# Side-chain changes in a minibinder against a Brevibacillus DinB-like protein

This site on the DinB-like domain-containing protein from Brevibacillus asks a binder to handle several kinds of chemistry at once. Its helices set hydrophobic side chains beside a cluster of histidines, while its loops present exposed backbone and charges of both signs. A partner has to cover the greasy surface without stranding the polar groups.

Target sequence: MIVQELAPQYHAAHQKRYLALLQGISEEQLSWKLPPATNSIGFLIRHIAEVEYAFSQMFFNQTPAKEEGTFTLGKVTDTGVWVNLNDLMDYTERASQFLLQSMELLPEENWDQPVESRIGVMTPRDAFGLLIYHKGYHAGQIGWIKKYGAQA

Starting design, a helical minibinder of 91 residues: SSIEELERLVEEMLRMQRANPNGVDANELMDLHGRIVRRARDNGLLSSRAFIELSAALFDYLFHGDDPDAPERMDRAIEDFLRAVRERKRQ

Computed backbone of the complex, before any changes:
Amino acid sequence: MIVQELAPQYHAAHQKRYLALLQGISEEQLSWKLPPATNSIGFLIRHIAEVEYAFSQMFFNQTPAKEEGTFTLGKVTDTGVWVNLNDLMDYTERASQFLLQSMELLPEENWDQPVESRIGVMTPRDAFGLLIYHKGYHAGQIGWIKKYGAQA
Amino acid sequence: SSIEELERLVEEMLRMQRANPNGVDANELMDLHGRIVRRARDNGLLSSRAFIELSAALFDYLFHGDDPDAPERMDRAIEDFLRAVRERKRQ
């Protein structure tokens, strides 16, 4: 099954790479930025997880609870609200589990069928690849802020 | 009617983007794009370069929101697709 091939890839990206990157981040570091960039580590942690929820809805047919929110999509200003480490890590875990469950529920025949989504046309298989890219893109930003950033 | 509806939807997207280039609500933008996708399919435009580029610009706008060039790329992509729609309308 396609999910049996792709779930290990997600686990490597999330568990072995992303969560390892987040290890040791303090609540003080959540507000750190690397100017001229304006998004903090906390914003980026929230954003990565929000996009996992959004893709679960658009490509894997599972709609997250409205309360999970979409606060970091589009051209939004980081106003410094993403500063609670426990809340961010809880949200990250919920989004990751929701995504994995949505992939497990997706019928085998759907993985290579184009979806006419609100963001364009692609298969769930291609959407998974784009999601892994997106996670890595912002994880790279977090890594740079962690190493070279400063409190805003 | 279908092509005229597509034109109106793309014009609305352009107006929305220009009125607030750094703050268009993401869910409103995605909902409008979803309606555009369905009309683009109905008019044979899903494989056009302009549509593909519009979807790519939208991805950058929504999911790489800290990119300072994303609003301008979005504006150009909407204009380019609007020209493609108008050209198809004349055929």

All structures and shifts in binding described here are computed, and none is measured. Each variant is built on the template, meaning the best design so far, and every change is in the binder.

## D31N+F59N+F63Y

D31 on helix 2 forms a salt bridge with target R118. On helix 3, F59 rests on target L130, while F63 nestles among target V51, F55, L73 and I119, its backbone hydrogen bonding to target H47, H134 and H138. Predicted binding deteriorates sharply versus the template. No reliable bound arrangement emerges. A lost charge pair, a lost ring and a hydroxyl in hydrophobic surroundings could each contribute.

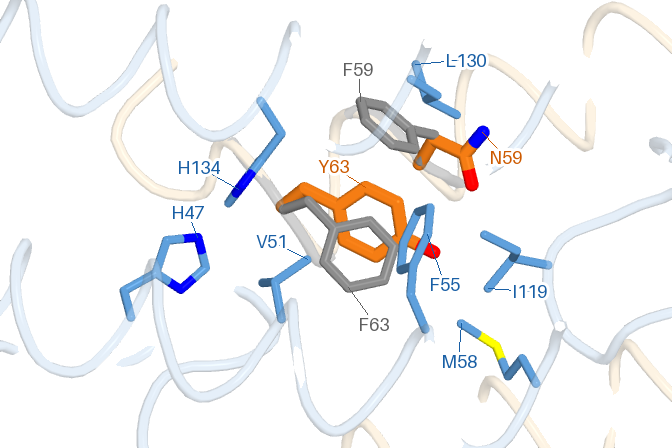
F63Y and F59N overlaid on the template's pose near target V51, F55 and L130, with old side chains gray, new ones orange and target residues blue. In every panel, a dashed line is a polar contact in that particular model; some don't hold up in repeat predictions, and the text doesn't count them.

## N22Y+R41Q+P71I

Loop residue N22 grazes target K75, P71 on helix 4 packs against that lysine, and R41 on helix 2 forms a salt bridge with target E116. With these changes in place, the binder is predicted to hold the target far more loosely. Its position becomes uncertain. Losing the charge opposite E116 is one plausible cause, though bulkier residues around K75 may also matter.

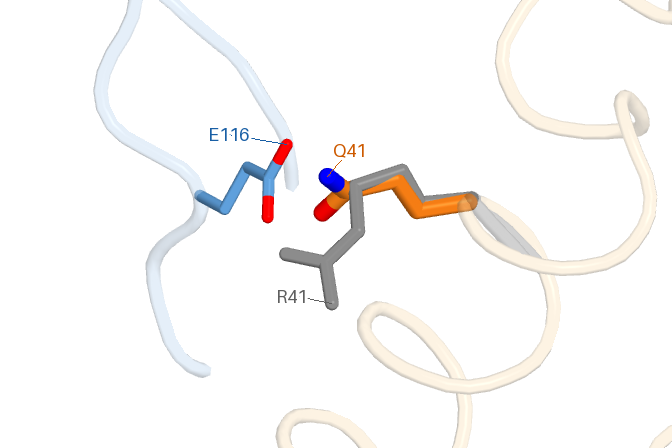
R41Q overlaid on the template's pose beside target E116.

## E53D

E53 on helix 3 has no lasting contact with the target. Following E53D, the target is expected to be bound less well than by the template. D53 makes no steady contact either, and binder H64 gains packing against target Y133. These contacts do not explain the decline, which may reflect aspartate's lower tendency to form helices.

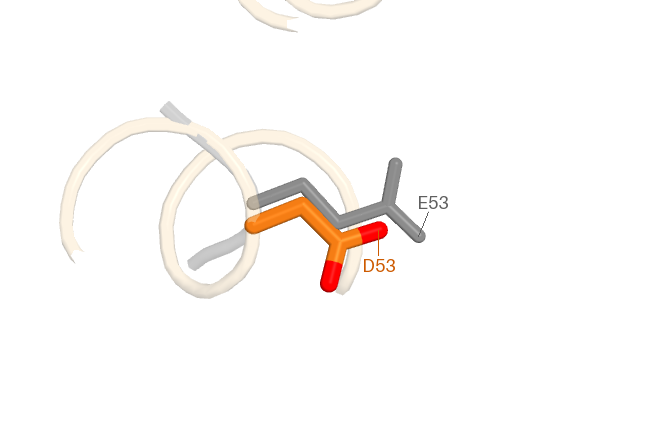
E53D, with no target residue near enough to draw.

## M30W+L62E+P71D

M30 on helix 2 lies against target R118 and I119, L62 on helix 3 shares a backbone hydrogen bond with target G74, and P71 touches target K75. Modelled binding falls far below the template's. The complex has no dependable geometry. Glutamate could keep the backbone bond, but it probably brings charge into hydrophobic surroundings, and tryptophan may crowd the target loop.

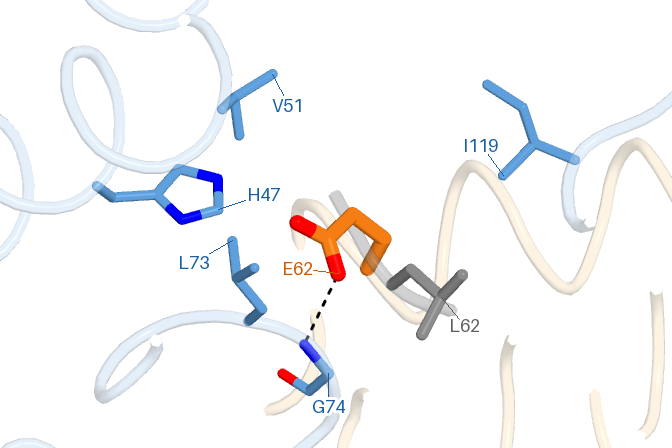
L62E among target H47, V51, L73, G74 and I119.

## L46G+F59M+F63Y

Loop residue L46 leans on target V121, F59 covers target L130, and F63 occupies the hydrophobic patch around target V51 and F55. Once these changes are made, the binder's predicted grip is much looser. It finds no well-defined placement. F63Y recurs here in a large loss, which casts suspicion on the hydroxyl, but removing the leucine side chain or the ring at 59 could also be responsible.

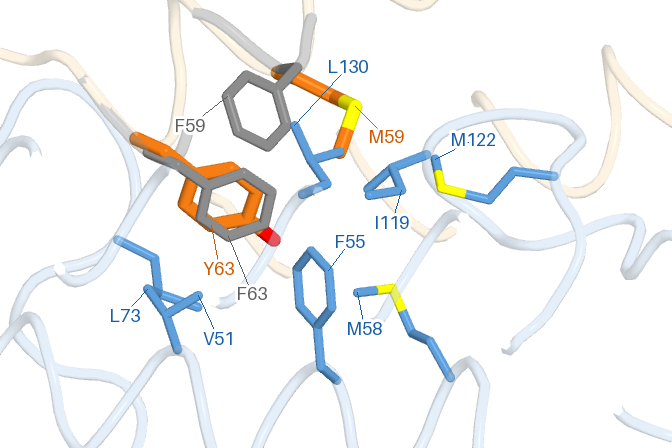
F63Y and F59M overlaid on the template's pose near target V51, F55, I119 and L130.

## R38K

R38 on helix 2 makes no persistent target contact. Following R38K, the target is predicted to be bound about as well as by the template, which remains the starting design. K38 also forms no steady contact, so exchanging one positive side chain for another seems to matter little here.

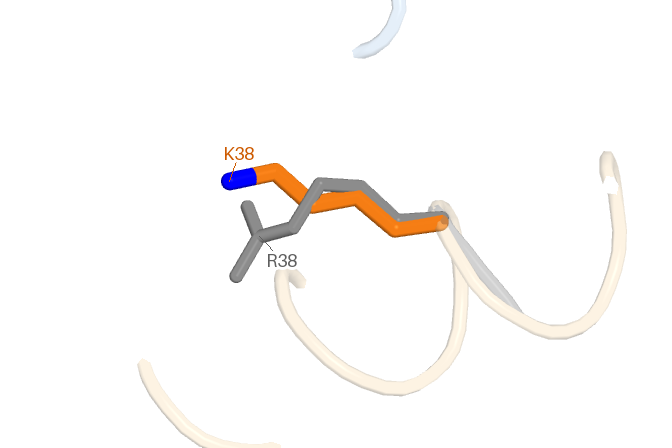
R38K, with no target residue within drawing distance.

## G23S+Y61R+H64F

Loop residue G23 brushes target K75, Y61 on helix 3 packs against it, and loop residue H64 rests on target Y137. Computed binding worsens greatly relative to the template. No new contacts can be assigned with confidence. Arginine may repel the target lysine, phenylalanine lacks histidine's hydrogen-bonding groups, and serine could restrict the binder's loop.

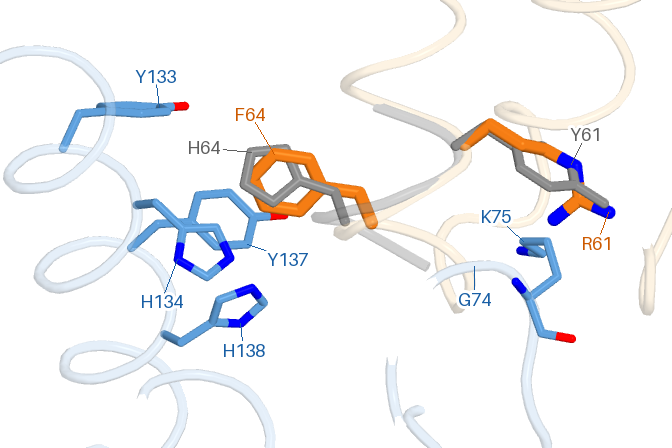
H64F and Y61R overlaid on the template's pose near target K75, H134, Y137 and H138.

## H33E+V37H+D67W

On helix 2, H33 packs against target R118 and I119 and hydrogen bonds to the R118 backbone, while V37 touches target E116. The backbone of loop residue D67 bonds to target K75. Carrying these changes, the binder is expected to attach far more weakly. Its docking is unresolved. Glutamate may fail to replace the packing and bonding of histidine, although the other changes could be just as disruptive.

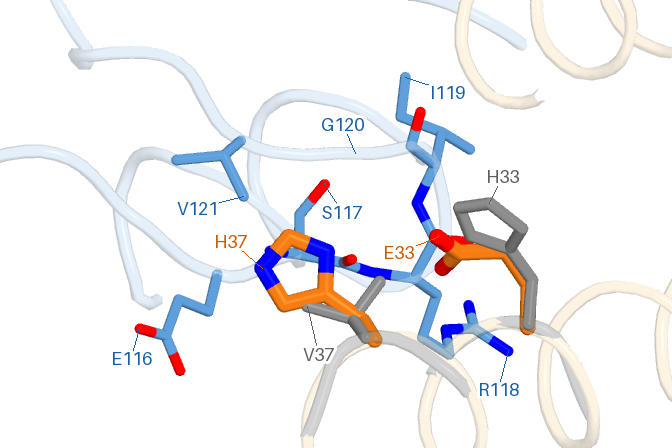
H33E and V37H overlaid on the template's pose along the target loop from E116 to V121.

## N22Y+L58E+F59Q

N22 lightly touches target K75, and the helix 3 neighbours L58 and F59 meet target I119 and L130, respectively. After these changes, the target is predicted to be bound much worse than by the template. No convincing complex forms. A likely cost is placing charged and polar groups against hydrocarbon, which cannot replace their hydrogen bonds to water.

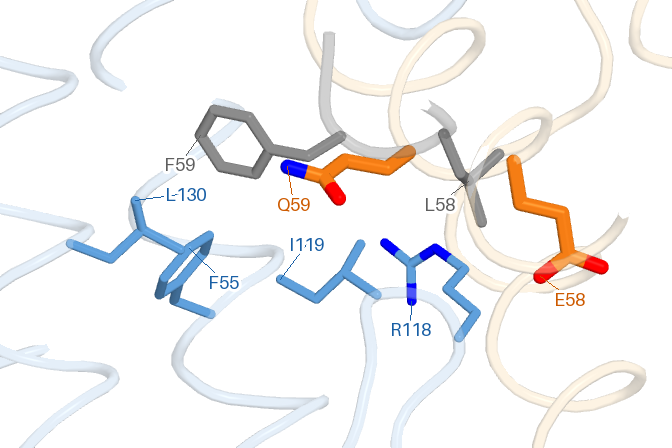
F59Q and L58E near target F55, R118, I119 and L130.

## M30W+D31Y+R41I

Along helix 2, M30 packs against target R118 and I119, while D31 and R41 form salt bridges with target R118 and E116, respectively. Predicted binding drops steeply from the template's level. The binder's orientation is left in doubt. Neither salt bridge can survive these changes, and the result suggests that added hydrophobic bulk does not compensate.

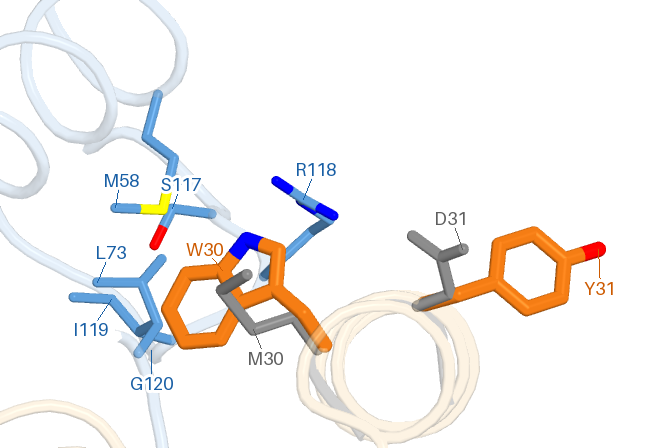
M30W and D31Y overlaid on the template's pose near target L73, R118 and I119.

## F59D

This variant alters only F59, the helix 3 ring lying on target L130. With aspartate there, the binder is modelled as binding far more loosely. It has no trustworthy placement. This single change shows that the position is sensitive, probably because a short, charged side chain covers leucine poorly and is costly to bury.

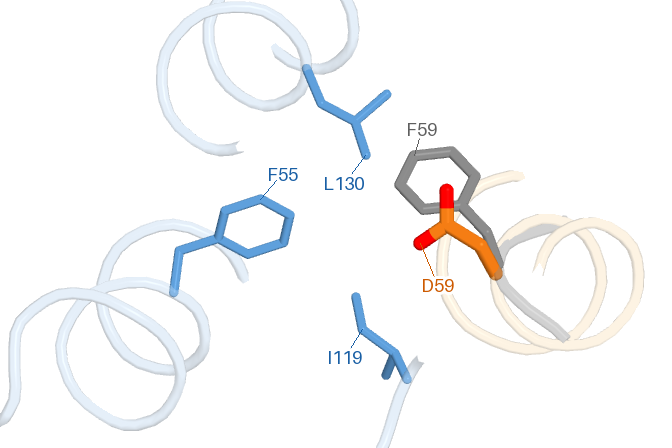
F59D overlaid on the template's pose near target F55, I119 and L130.

## L58V

L58 on helix 3 packs against target I119. Following L58V, the target is predicted to be bound better than by the template, and this variant becomes the new template. V58 has no steady target contact, so the contacts do not account for the gain. Perhaps the smaller hydrophobic side chain lets its neighbours settle more comfortably.

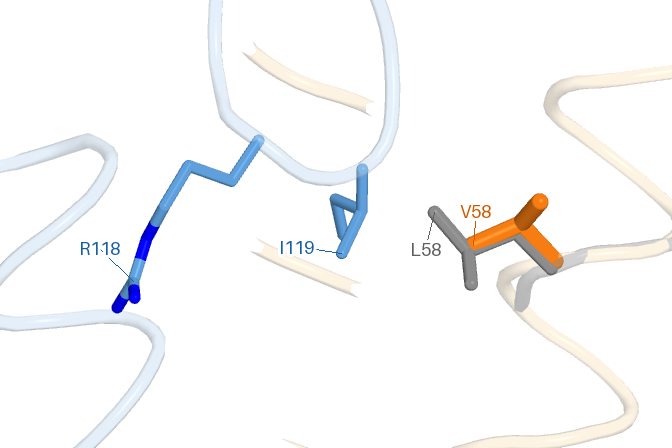
L58V beside target R118 and I119.

## A26G

The methyl group of A26 on helix 2 sits against target L73. Predicted binding deteriorates greatly versus the template, which now carries L58V. G26 hardly reaches L73, and binder H33 loses its packing on target R118. Glycine probably both removes a small, snug contact and loosens the helix, which could explain an effect two turns away.

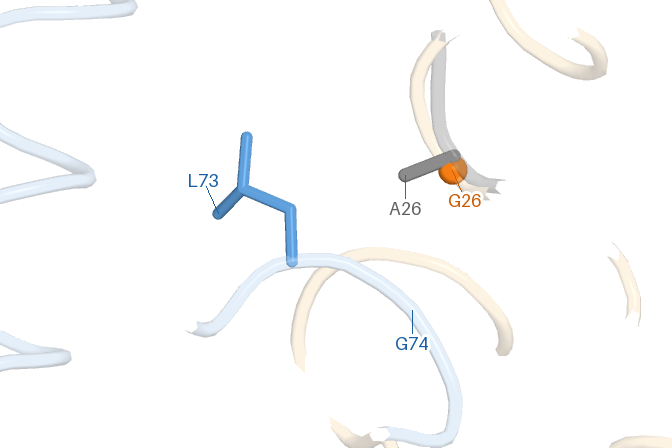
A26G beside target L73 and G74.

## H33Y+R41N+Y61E

H33 bonds to the backbone of target R118, R41 pairs with target E116, and Y61 lies along target K75. Once all three are replaced, the binder's expected hold is much weaker. The modelled complex is too uncertain to read. Tyrosine may be too large at 33, and any attraction between E61 and the target lysine apparently fails to offset the lost packing and salt bridge.

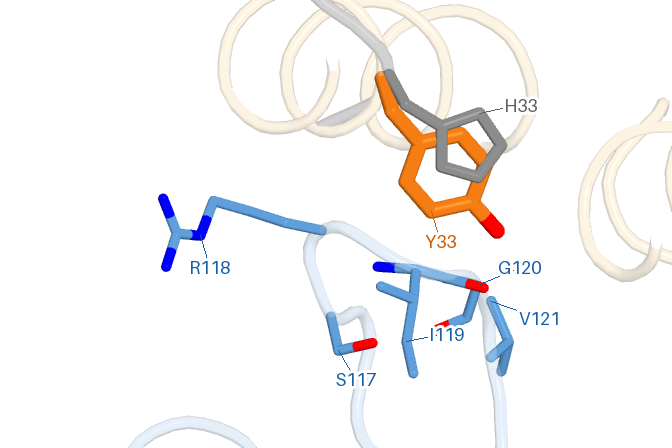
H33Y overlaid on the template's pose along the target loop from S117 to V121.

## G34W

G34 on helix 2 makes only glancing contact with target R118. Following G34W, the target is predicted to be bound far less well than by the template. No clear binding mode remains. The glycine lies between binder residues that grip this loop, so tryptophan probably takes up room needed for close approach.

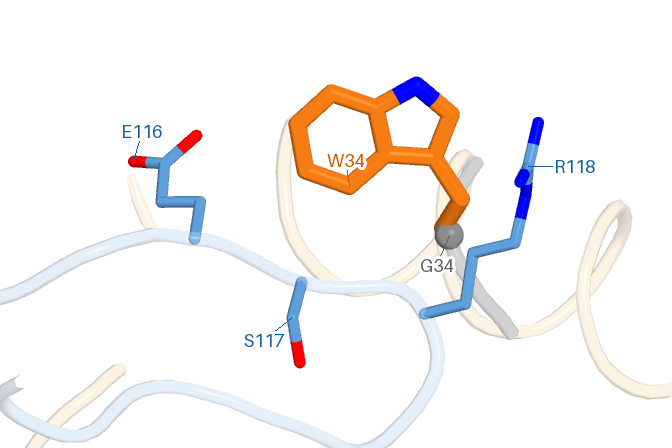
G34W near target E116, S117 and R118.

## R35K+R38K+F59Y

R35 and R38 on helix 2 have no stable target contacts, while F59 packs against target L130. Predicted binding improves over the template, and all three changes are kept. Neither lysine makes a steady contact, and Y59 preserves the packing on L130. Tyrosine is a plausible source of the gain, since it sits at the interface and R38K alone makes little difference in the starting design, but no variant isolates it.

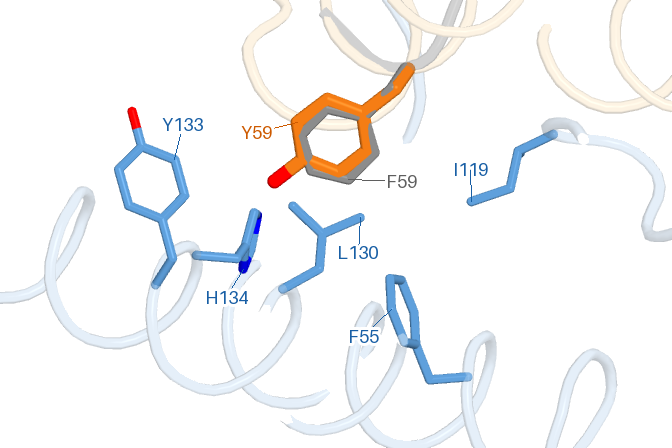
F59Y among target F55, I119, L130, Y133 and H134.

## R35K+R38K+L58V+F59Y

The best design overall combines these four changes. It is predicted to bind better than the starting design, and its interface is modelled with confidence.

Final sequence: SSIEELERLVEEMLRMQRANPNGVDANELMDLHGKIVKRARDNGLLSSRAFIELSAAVYDYLFHGDDPDAPERMDRAIEDFLRAVRERKRQ

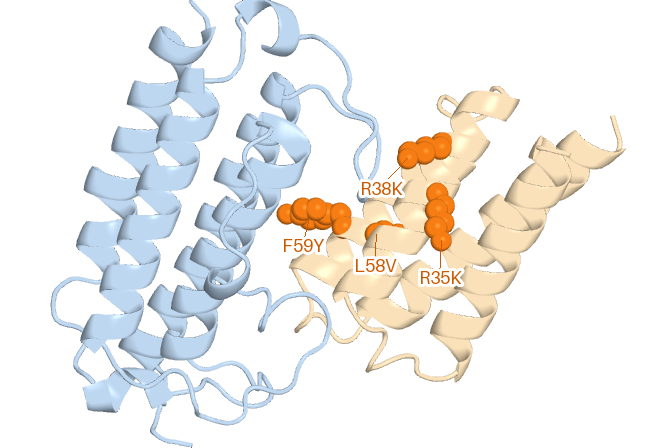
The whole final complex, with the target pale blue, the binder pale orange and the side chains changed by R35K+R38K+L58V+F59Y as orange spheres.

## What this target wants from a binder

The predictions favor an aromatic centre on helix 3, with F63 in the target's hydrophobic patch and phenylalanine or tyrosine at 59 against target L130. Around it, the backbone of binder residues 62, 63, 65 and 67 hydrogen bonds to target G74, K75 and the histidine cluster. In the final model, binder H64 and D66 bond to target H138 and Q141, respectively, while binder N22, Y61 and P71 pack around target K75.

On helix 2, the favored designs keep acidic D31 opposite target R118 and basic R41 opposite target E116. Binder M30, H33 and V37, with loop residue L46, pack along the same target loop. Most of these positions are changed only in combination, so their individual importance is inferred.

Single changes give the clearest guidance. The predictions favor alanine over glycine at 26, glycine over tryptophan at 34, valine over leucine at 58, and glutamate over aspartate at 53, even though that position has no steady target contact. They strongly disfavor aspartate at 59, as they do every tested replacement of several contacting residues at once.